# Substitutions in a minibinder against a Hyphomicrobium protein

The target was the DNA primase/nucleoside triphosphatase C-terminal domain-containing protein from Hyphomicrobium.

Target sequence: MQALRNLQPRANSDDISWRIGIFAIERLRPDPNNWLAPSALWTEYSLWCRKKDVQPLPVANFLQKFDEAATILGVRKLRAGDEVGYARIAFKPTA

Starting binder sequence: MSEEERSAEEEEEEEQIEADLEYFLRFYAFLDSYGEDGKREFLRSIIERIEEIIEEYEDSDSPKVKEYLEELRELLREVKEALKELN

Backbone model:
């Protein structure tokens, strides 16, 4: 095994960044005319987690990890008044 | 005749599949940053989603949808091979 395995082995349940990527793929879509508040994003994520029978991260931890996914998506954090949110994405339609 | 309505429906399908393909590619490019078990779970999850999209749209007559489905089939083969190499 490469010496780069100095990154620690990780348990499945502790590698949350991949799950946030799946959340984004399943529940988000690009939308140049939309903006998501952090509370709305966390609410959707927590519901999605319950459907997957997994415990969601605390909101602060989720948002910190989601900032990595937002960078991957080319999404910017923009201010709307005093609140910072995520521009250019929307939730996919639900039934 | 609702040709414009048909074109709008086709355009929406094309946009949705293109958006899904974009997100797959962006997060797949990030694959090496996941833990080893996370890589497997990620690959399994997107295999399932890609297969669902292909099945949903495989009978489409839209040339752009057909083109996007071919890209998805290429990605699906690559993702399945990557998962095999991890096991």
């Amino acid at each position: 095994m490469q010496a780069l395995r100095n990154l620690q082995p990780r348990a499945n349940s502790d590698d949350i960044s991949w799950r946030i990527g799946i959340f984004a793929i399943e529940r988000l879509r690009p939308d140049p005319n939309n903006w998501l508040a952090p509370s709305a994003l966390w609410t959707e994520y927590s519901l999605w987690c319950r459907k997957k029978d997994v415990q969601p991260l605390p909101v602060a931890n989720f948002l910190q990890k989601f900032d990595e996914a937002a960078t991957i998506l080319g999404v910017r954090k923009l201010r709307a008044g005093d609140e910072v949110g995520y521009a250019r994405i929307a939730f996919k339609p639900t039934a | 005749m609702s040709e414009e309505e048909r074109s709008a429906e086709e355009e929406e399908e094309e946009e949705q599949i293109e958006a899904d393909l974009e997100y797959f590619l962006r997060f797949y490019a990030f694959l090496d940053s996941y833990g080893e078990d996370g890589k497997r779970e990620f690959l399994r999850s997107i295999i399932e989603r890609i297969e669902e999209i292909i099945e949903e749209y495989e009978d489409s007559d839209s040339p752009k949808v057909k083109e996007y489905l071919e890209e998805l089939r290429e990605l699906l083969r690559e993702v399945k091979e990557a998962l095999k190499e991890l096991n």

Every structure and binding outcome below came from computation, not from experiment.

## p.Tyr23Val and p.Arg49Asn

In the binder's first helix, Tyr23 lay against target Ile25, Leu28, Arg29, Pro30 and Leu73, while Arg49 in the second helix only grazed target Glu26. Predicted binding for this mutant was weaker than for the baseline, the starting design.

The binder shifted, with Val23 reaching only target Pro30 and Leu73. Asn49 met target Ile25 and hydrogen-bonded to Lys92, but this may not have made up for losing the broad aromatic ring.

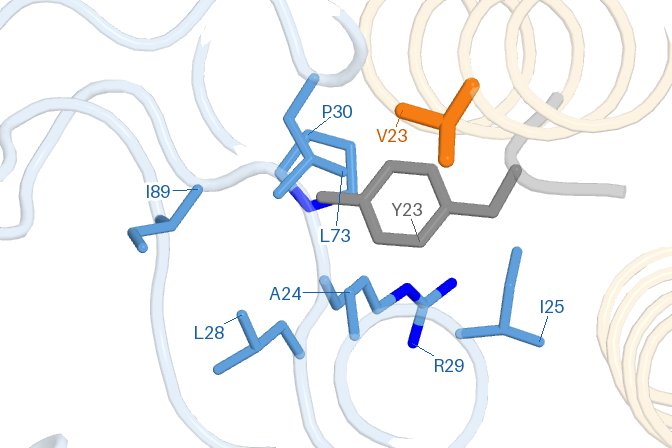
Binder p.Tyr23Val near target Ile25, Leu28, Pro30 and Leu73, with the old side chain gray, the new one orange and target residues blue. Only one of the repeated predictions is pictured each time, with dashes for its possible hydrogen bonds; the text counts only contacts that most of the models share.

## p.Arg26Tyr and p.Ser45Asp

Binder Arg26 hydrogen-bonded to the backbone of target Ile72 and leaned on Ile72 and Leu73, while binder Ser45 touched target Ile22. With these substitutions, computed affinity fell sharply.

No reliable binding arrangement emerged. Tyrosine may have been unable to replace arginine's backbone bond, or aspartate's charge may have been unwelcome beside a nonpolar side chain.

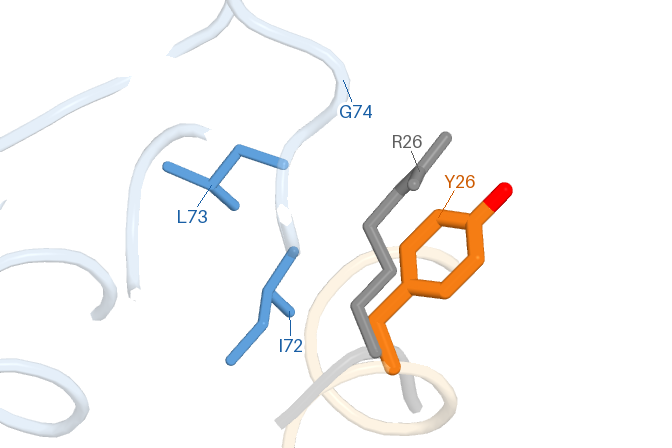
Binder p.Arg26Tyr, overlaid on the baseline pose, with target Ile72, Leu73 and Gly74.

## p.Gln16Trp, p.Ala19Leu, p.Phe27Leu and p.Arg49Lys

Binder Gln16 and Arg49 brushed target Arg29 and Glu26, respectively, and binder Ala19 sat against target Pro30. Binder Phe27 covered target Gly21, Ala24, Ile25, Ala69, Ile72 and Leu73. Against the baseline, this mutant was predicted to lose heavily.

It could not be placed with confidence. Larger side chains at 16 and 19 might have crowded the target around Pro30, but no single substitution could be blamed.

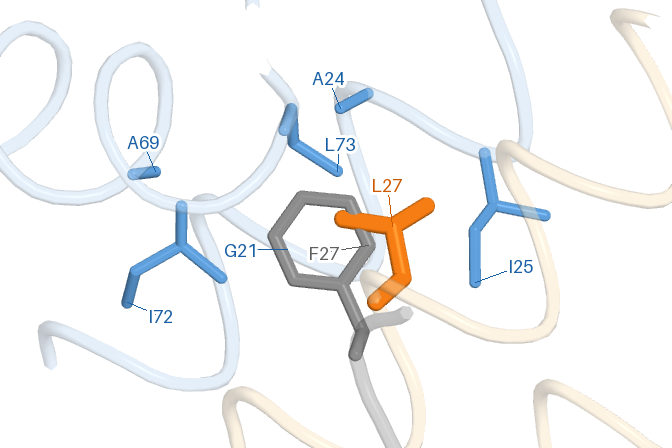
Binder p.Phe27Leu with target Gly21, Ala24, Ile25, Ala69, Ile72 and Leu73.

## p.Ile46Leu

Ile46, in the binder's second helix, made only glancing contact with target Ile22 and Ile25. Modelled binding was stronger than for the baseline, and this mutant became the new baseline.

Leu46 settled against target Ile25 and the pose shifted. Binder Gln16 and Tyr23 gained hydrogen bonds to the backbone of target Pro30 and Ala24, respectively, although Tyr23 left Ile25 and Arg29. Binder Asp20 moved its salt bridge from target Lys92 to Arg29. Leucine branches farther from the backbone than isoleucine, which probably let it fit this surface better.

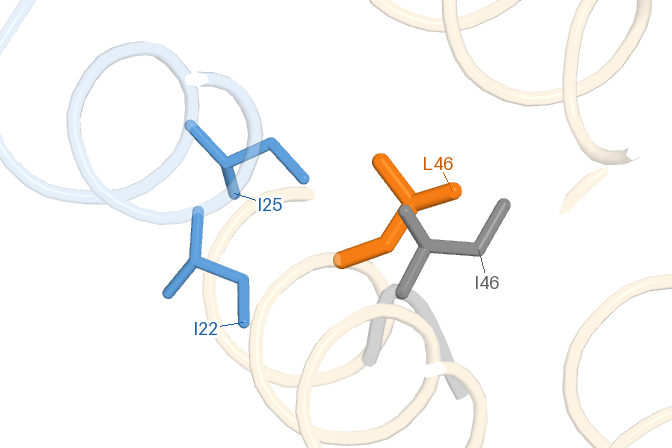
Binder p.Ile46Leu with target Ile22 and Ile25.

## p.Leu21Met, p.Gly38Trp, p.Phe42Thr and p.Ser45His

Binder Leu21 had no lasting target contact, and Gly38 skimmed target Trp18 and Ile22. Binder Phe42 rested on target Gly21, Ile22 and Ile25, while Ser45 hydrogen-bonded to target Glu26. When all four were replaced, predicted affinity fell.

Met21 stayed off the target. Trp38 met target Trp18 and hydrogen-bonded to Asp15, and His45 kept the Glu26 bond while reaching Ile22 and Ile25. Thr42, however, hardly touched those isoleucines. Added bulk and a polar side chain at 42 may together have unsettled the fit, since the pose shifted.

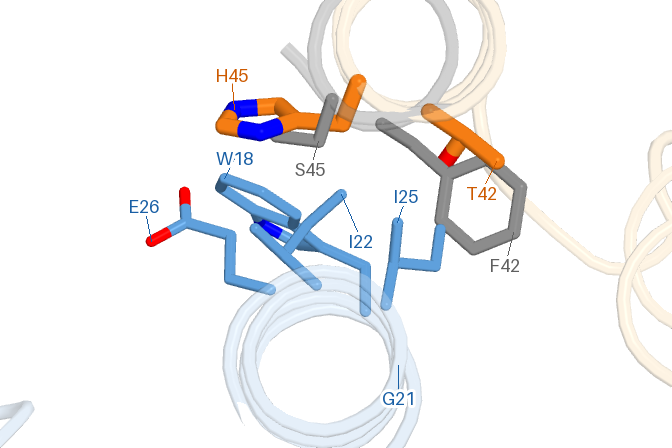
Binder p.Ser45His and p.Phe42Thr with target Trp18, Gly21, Ile22, Ile25 and Glu26.

## p.Leu31Met and p.Arg49Leu

Binder Leu31 made no regular contact. Binder Arg49 now hydrogen-bonded to the backbone of target Ile25 and Leu28 and lay along Ile25, Glu26 and Lys92, despite the nearby positive charges of Arg29 and Lys92. The mutant was expected to lose to the baseline by a wide margin.

Met31 remained uninvolved, and Leu49 touched only target Ile25. The pose moved, and binder Glu52 lost its salt bridge to target Lys92. Leucine's side chain cannot donate hydrogen bonds, so the lost backbone bonds probably outweighed any relief from charge repulsion.

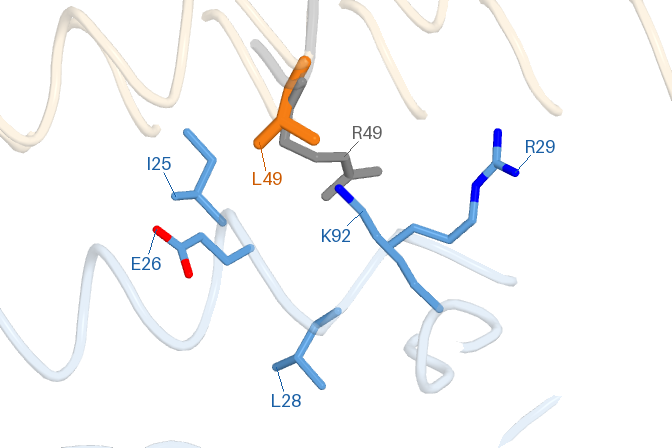
Binder p.Arg49Leu with target Ile25, Glu26, Leu28, Arg29 and Lys92.

## p.Leu46Pro and p.Glu78Arg

Binder Leu46 pressed against target Ile25, whereas Glu78, in the binder's third helix, had no steady partner on the target. Computed binding for this mutant was far below the baseline's.

No dependable complex was obtained. Proline lacks the backbone NH that a helix needs, so it plausibly distorted the second helix where it met the target.

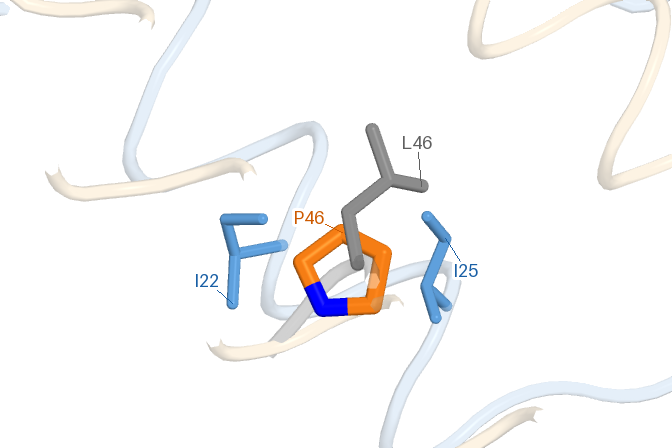
Binder p.Leu46Pro with target Ile22 and Ile25.

## p.Phe30Ala

Phe30, in the binder's first helix, touched target Leu7, Pro9 and Ile72. With the ring removed, predicted affinity held about steady, and the baseline was kept.

Ala30 scarcely reached target Ile72, and binder Leu46 lost its contact with target Ile25. The contacts did not explain why these losses cost so little.

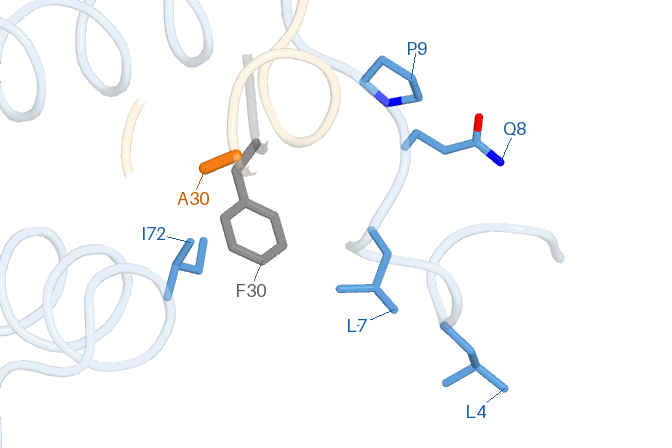
Binder p.Phe30Ala with target Leu4, Leu7, Pro9 and Ile72.

## p.Phe27Leu and p.Ile50Val

Binder Phe27 lay on target Gly21, Ala24, Ile25 and Leu73, while binder Ile50 had no persistent contact. Against the baseline, this pair won on predicted binding, and both substitutions were carried forward.

Leu27 kept only target Ile25 and Leu73, and Val50 stayed clear of the target. Binder Tyr23 also left target Leu28, and Arg49 left Glu26, so the contacts did not account for the gain. Smaller side chains may have let the helices settle better. The earlier mutant containing Leu27 had probably suffered from its other substitutions or its different background.

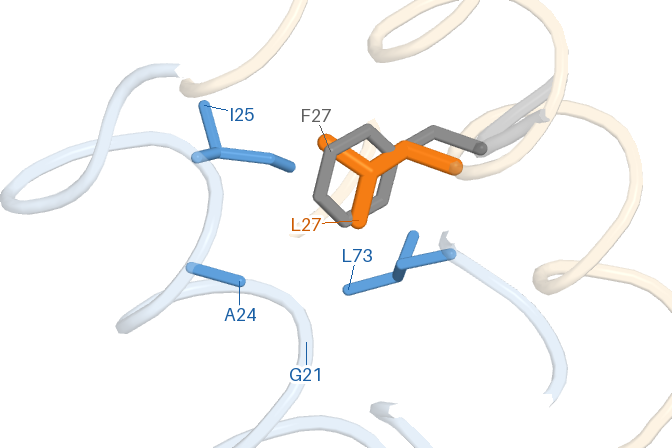
Binder p.Phe27Leu with target Gly21, Ala24, Ile25 and Leu73.

## p.Glu4Ser

Glu4, in a loop at the binder's N-terminus, had no regular contact with the target. Modelled binding for the mutant was about level with the baseline, which stayed in place.

Ser4 made no contact either, and the lost charge was presumably too distant to matter.

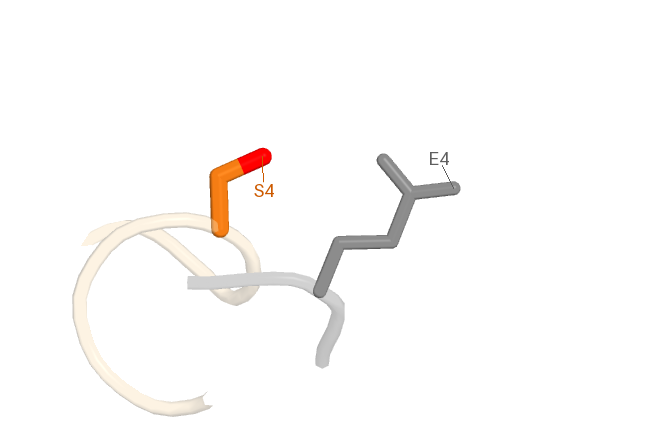
Binder p.Glu4Ser, with no target residue near enough to draw.

## p.Phe42Val

Binder Phe42 covered Gly21, Ile22 and Ile25 on a target helix. With valine there, computed affinity hardly moved, and the substitution was not kept.

Val42 retained only target Ile22. Binder Phe24 picked up target Ile25, Ser45 moved from target Glu26 to Ile22, and Glu41 left Ile22. Neighbors may thus have compensated for a smaller side chain that was still nonpolar.

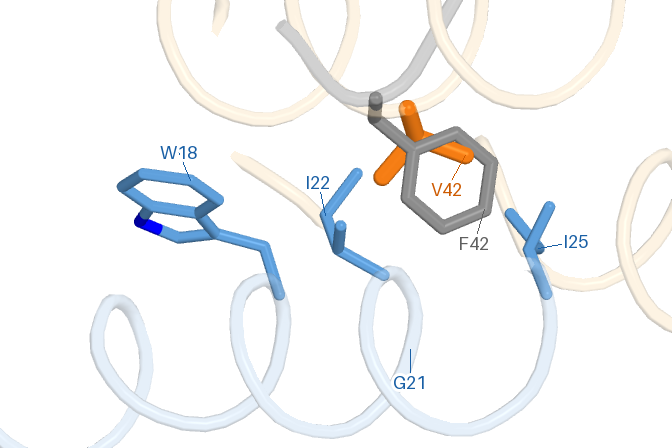
Binder p.Phe42Val with target Trp18, Gly21, Ile22 and Ile25.

## p.Tyr57Ser

Tyr57, in the binder's second helix, hydrogen-bonded to target Arg29. The mutant was predicted to roughly tie with the baseline, which was retained.

Ser57 lost the bond, while binder Gln16 gained contact with target Arg29 and Phe24 with target Ile25. The bond was perhaps dispensable because binder Asp20 and Glu56 already paired with that arginine.

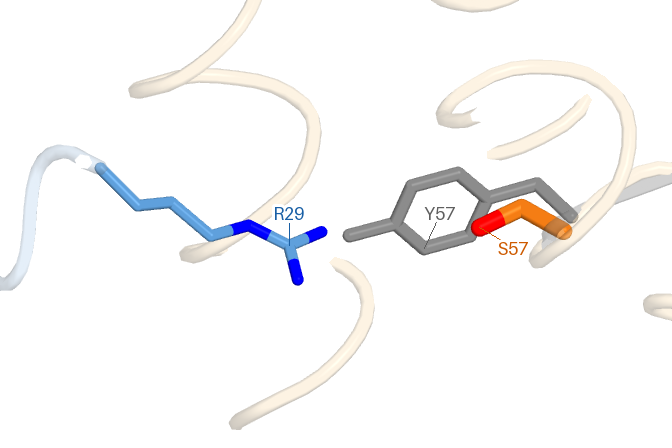
Binder p.Tyr57Ser with target Arg29.

## p.Tyr23Glu, p.Phe24Arg, p.Asp37Thr and p.Glu41Asp

Binder Tyr23 hydrogen-bonded to the backbone of target Ala24 and nestled against Ala24, Pro30, Leu73 and Ile89. Binder Phe24 grazed target Ile25, Asp37 had no stable contact, and Glu41 touched target Trp18 and Ile22. Predicted binding was much weaker than for the baseline.

The mutant found no convincing pose. Putting charges at 23 and 24, against a largely nonpolar surface, was a plausible cause, though none of the substitutions was tested alone.

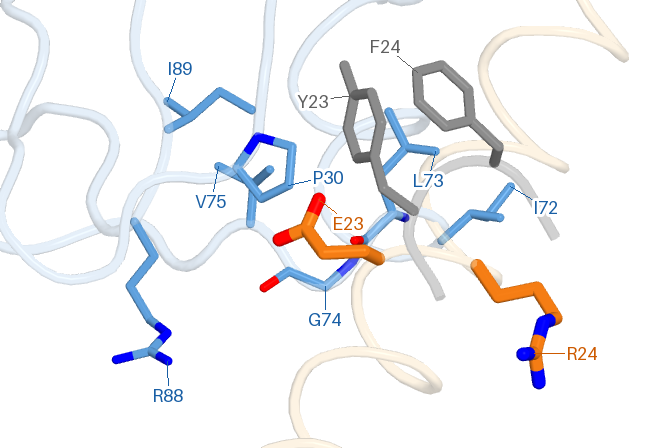
Binder p.Tyr23Glu and p.Phe24Arg, overlaid on the baseline pose, with target Pro30, Ile72, Leu73 and Ile89.

## p.Asp20Val, p.Tyr23Trp, p.Arg26Gln and p.Glu56Leu

Binder Asp20 and Glu56 formed salt bridges with target Arg29. Binder Tyr23 occupied its site between target Ala24, Pro30, Leu73 and Ile89, and Arg26 bonded to the backbone of target Ile72 while touching Leu73. With these substitutions, modelled affinity dropped steeply.

The binder's position became uncertain. Target Arg29 had lost its acidic partners, tryptophan may have been too large for the tyrosine's site, and glutamine may have been too short to reach target Ile72.

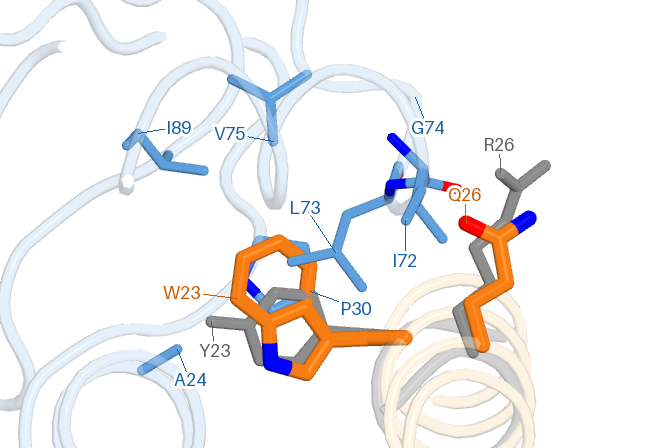
Binder p.Tyr23Trp and p.Arg26Gln with target Ala24, Pro30, Ile72, Leu73 and Ile89.

## p.Ala8Leu and p.Tyr57His

Ala8, in the binder's first helix, did not engage the target, while binder Tyr57 hydrogen-bonded to target Arg29. The computed result was close to a tie, leaving the baseline unchanged.

Neither new residue held a target contact, though binder Arg26 gained packing against target Ile72. As with serine at 57, the missing hydrogen bond appeared to matter little.

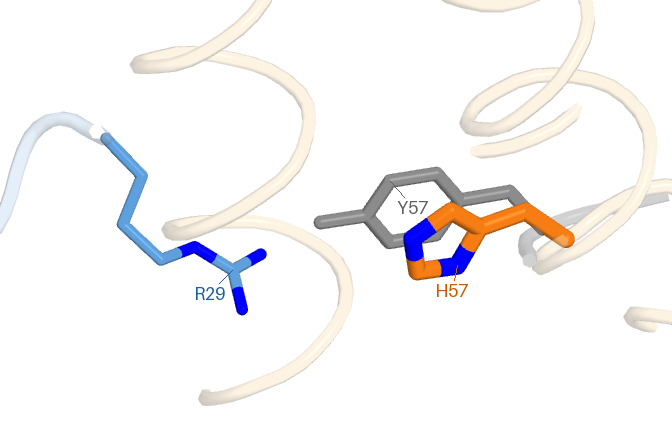
Binder p.Tyr57His with target Arg29.

## p.Leu31Ala, p.Gly35Asn, p.Asp37Lys and p.Glu85Ala

Binder Leu31, Asp37 and Glu85 had no consistent target contacts, and Gly35, in the loop after the first helix, just brushed target Asp14. Predicted binding exceeded the baseline's, and all four substitutions were kept.

Ala31 and Ala85 stayed off the target, while Asn35 lightly touched target Ser13, Asp14 and Trp18. Lys37 lay against target Trp18, though near the like charge of Arg19. Binder Tyr23, Phe30 and Ser45 gained contact with target Leu28, Leu73 and Ile22, respectively, while Glu41 left Ile22 and Ser45 stopped packing against Glu26. Lysine's long chain can suit an aromatic face and may have helped, but the credit belonged to the group.

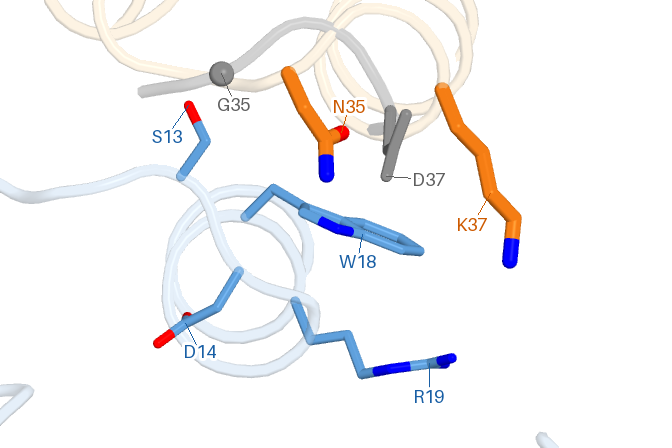
Binder p.Gly35Asn and p.Asp37Lys, with the old binder overlaid on the new pose, beside target Ser13, Asp14, Trp18 and Arg19.

## The resulting design

The best design combined p.Phe27Leu, p.Leu31Ala, p.Gly35Asn, p.Asp37Lys, p.Ile46Leu, p.Ile50Val and p.Glu85Ala. It had a confidently modelled interface and was predicted to bind far better than the starting design.

Final binder sequence: MSEEERSAEEEEEEEQIEADLEYFLRLYAFADSYNEKGKREFLRSLIERVEEIIEEYEDSDSPKVKEYLEELRELLREVKEALKALN

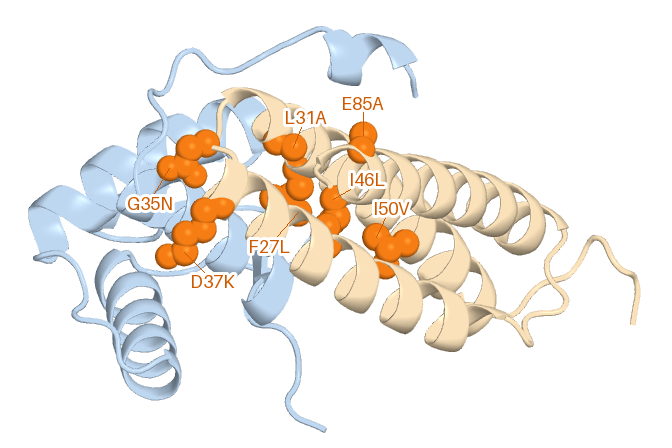
The final complex, with the target pale blue, the binder pale orange and side chains that differ from the start as orange spheres.

## What this target wants from a binder

The predictions favored well-fitted nonpolar side chains over target Ile22, Ile25 and Leu73. Leucine at binder position 46 was the only substitution shown to help on its own, and leucine at 27 did well alongside Val50. Bulk was not always needed, since position 42 tolerated valine and position 30 alanine.

They also favored keeping binder Tyr23 against target Pro30 and Leu73, and Arg26 and Arg49 as hydrogen-bond donors to the target backbone. Every mutant that altered one of these fared worse, although always with other substitutions present. Acidic binder residues at 20, 52 and 56 complemented target Arg29 and Lys92, and Tyr34, Lys37 and Glu41 covered target Trp18. Binder positions 4, 8 and 57 looked permissive.

The changes to avoid, judging from these combined mutants, were proline in the second helix, new charges facing the nonpolar patch, and loss of the backbone bonds or of the acidic partners of target Arg29.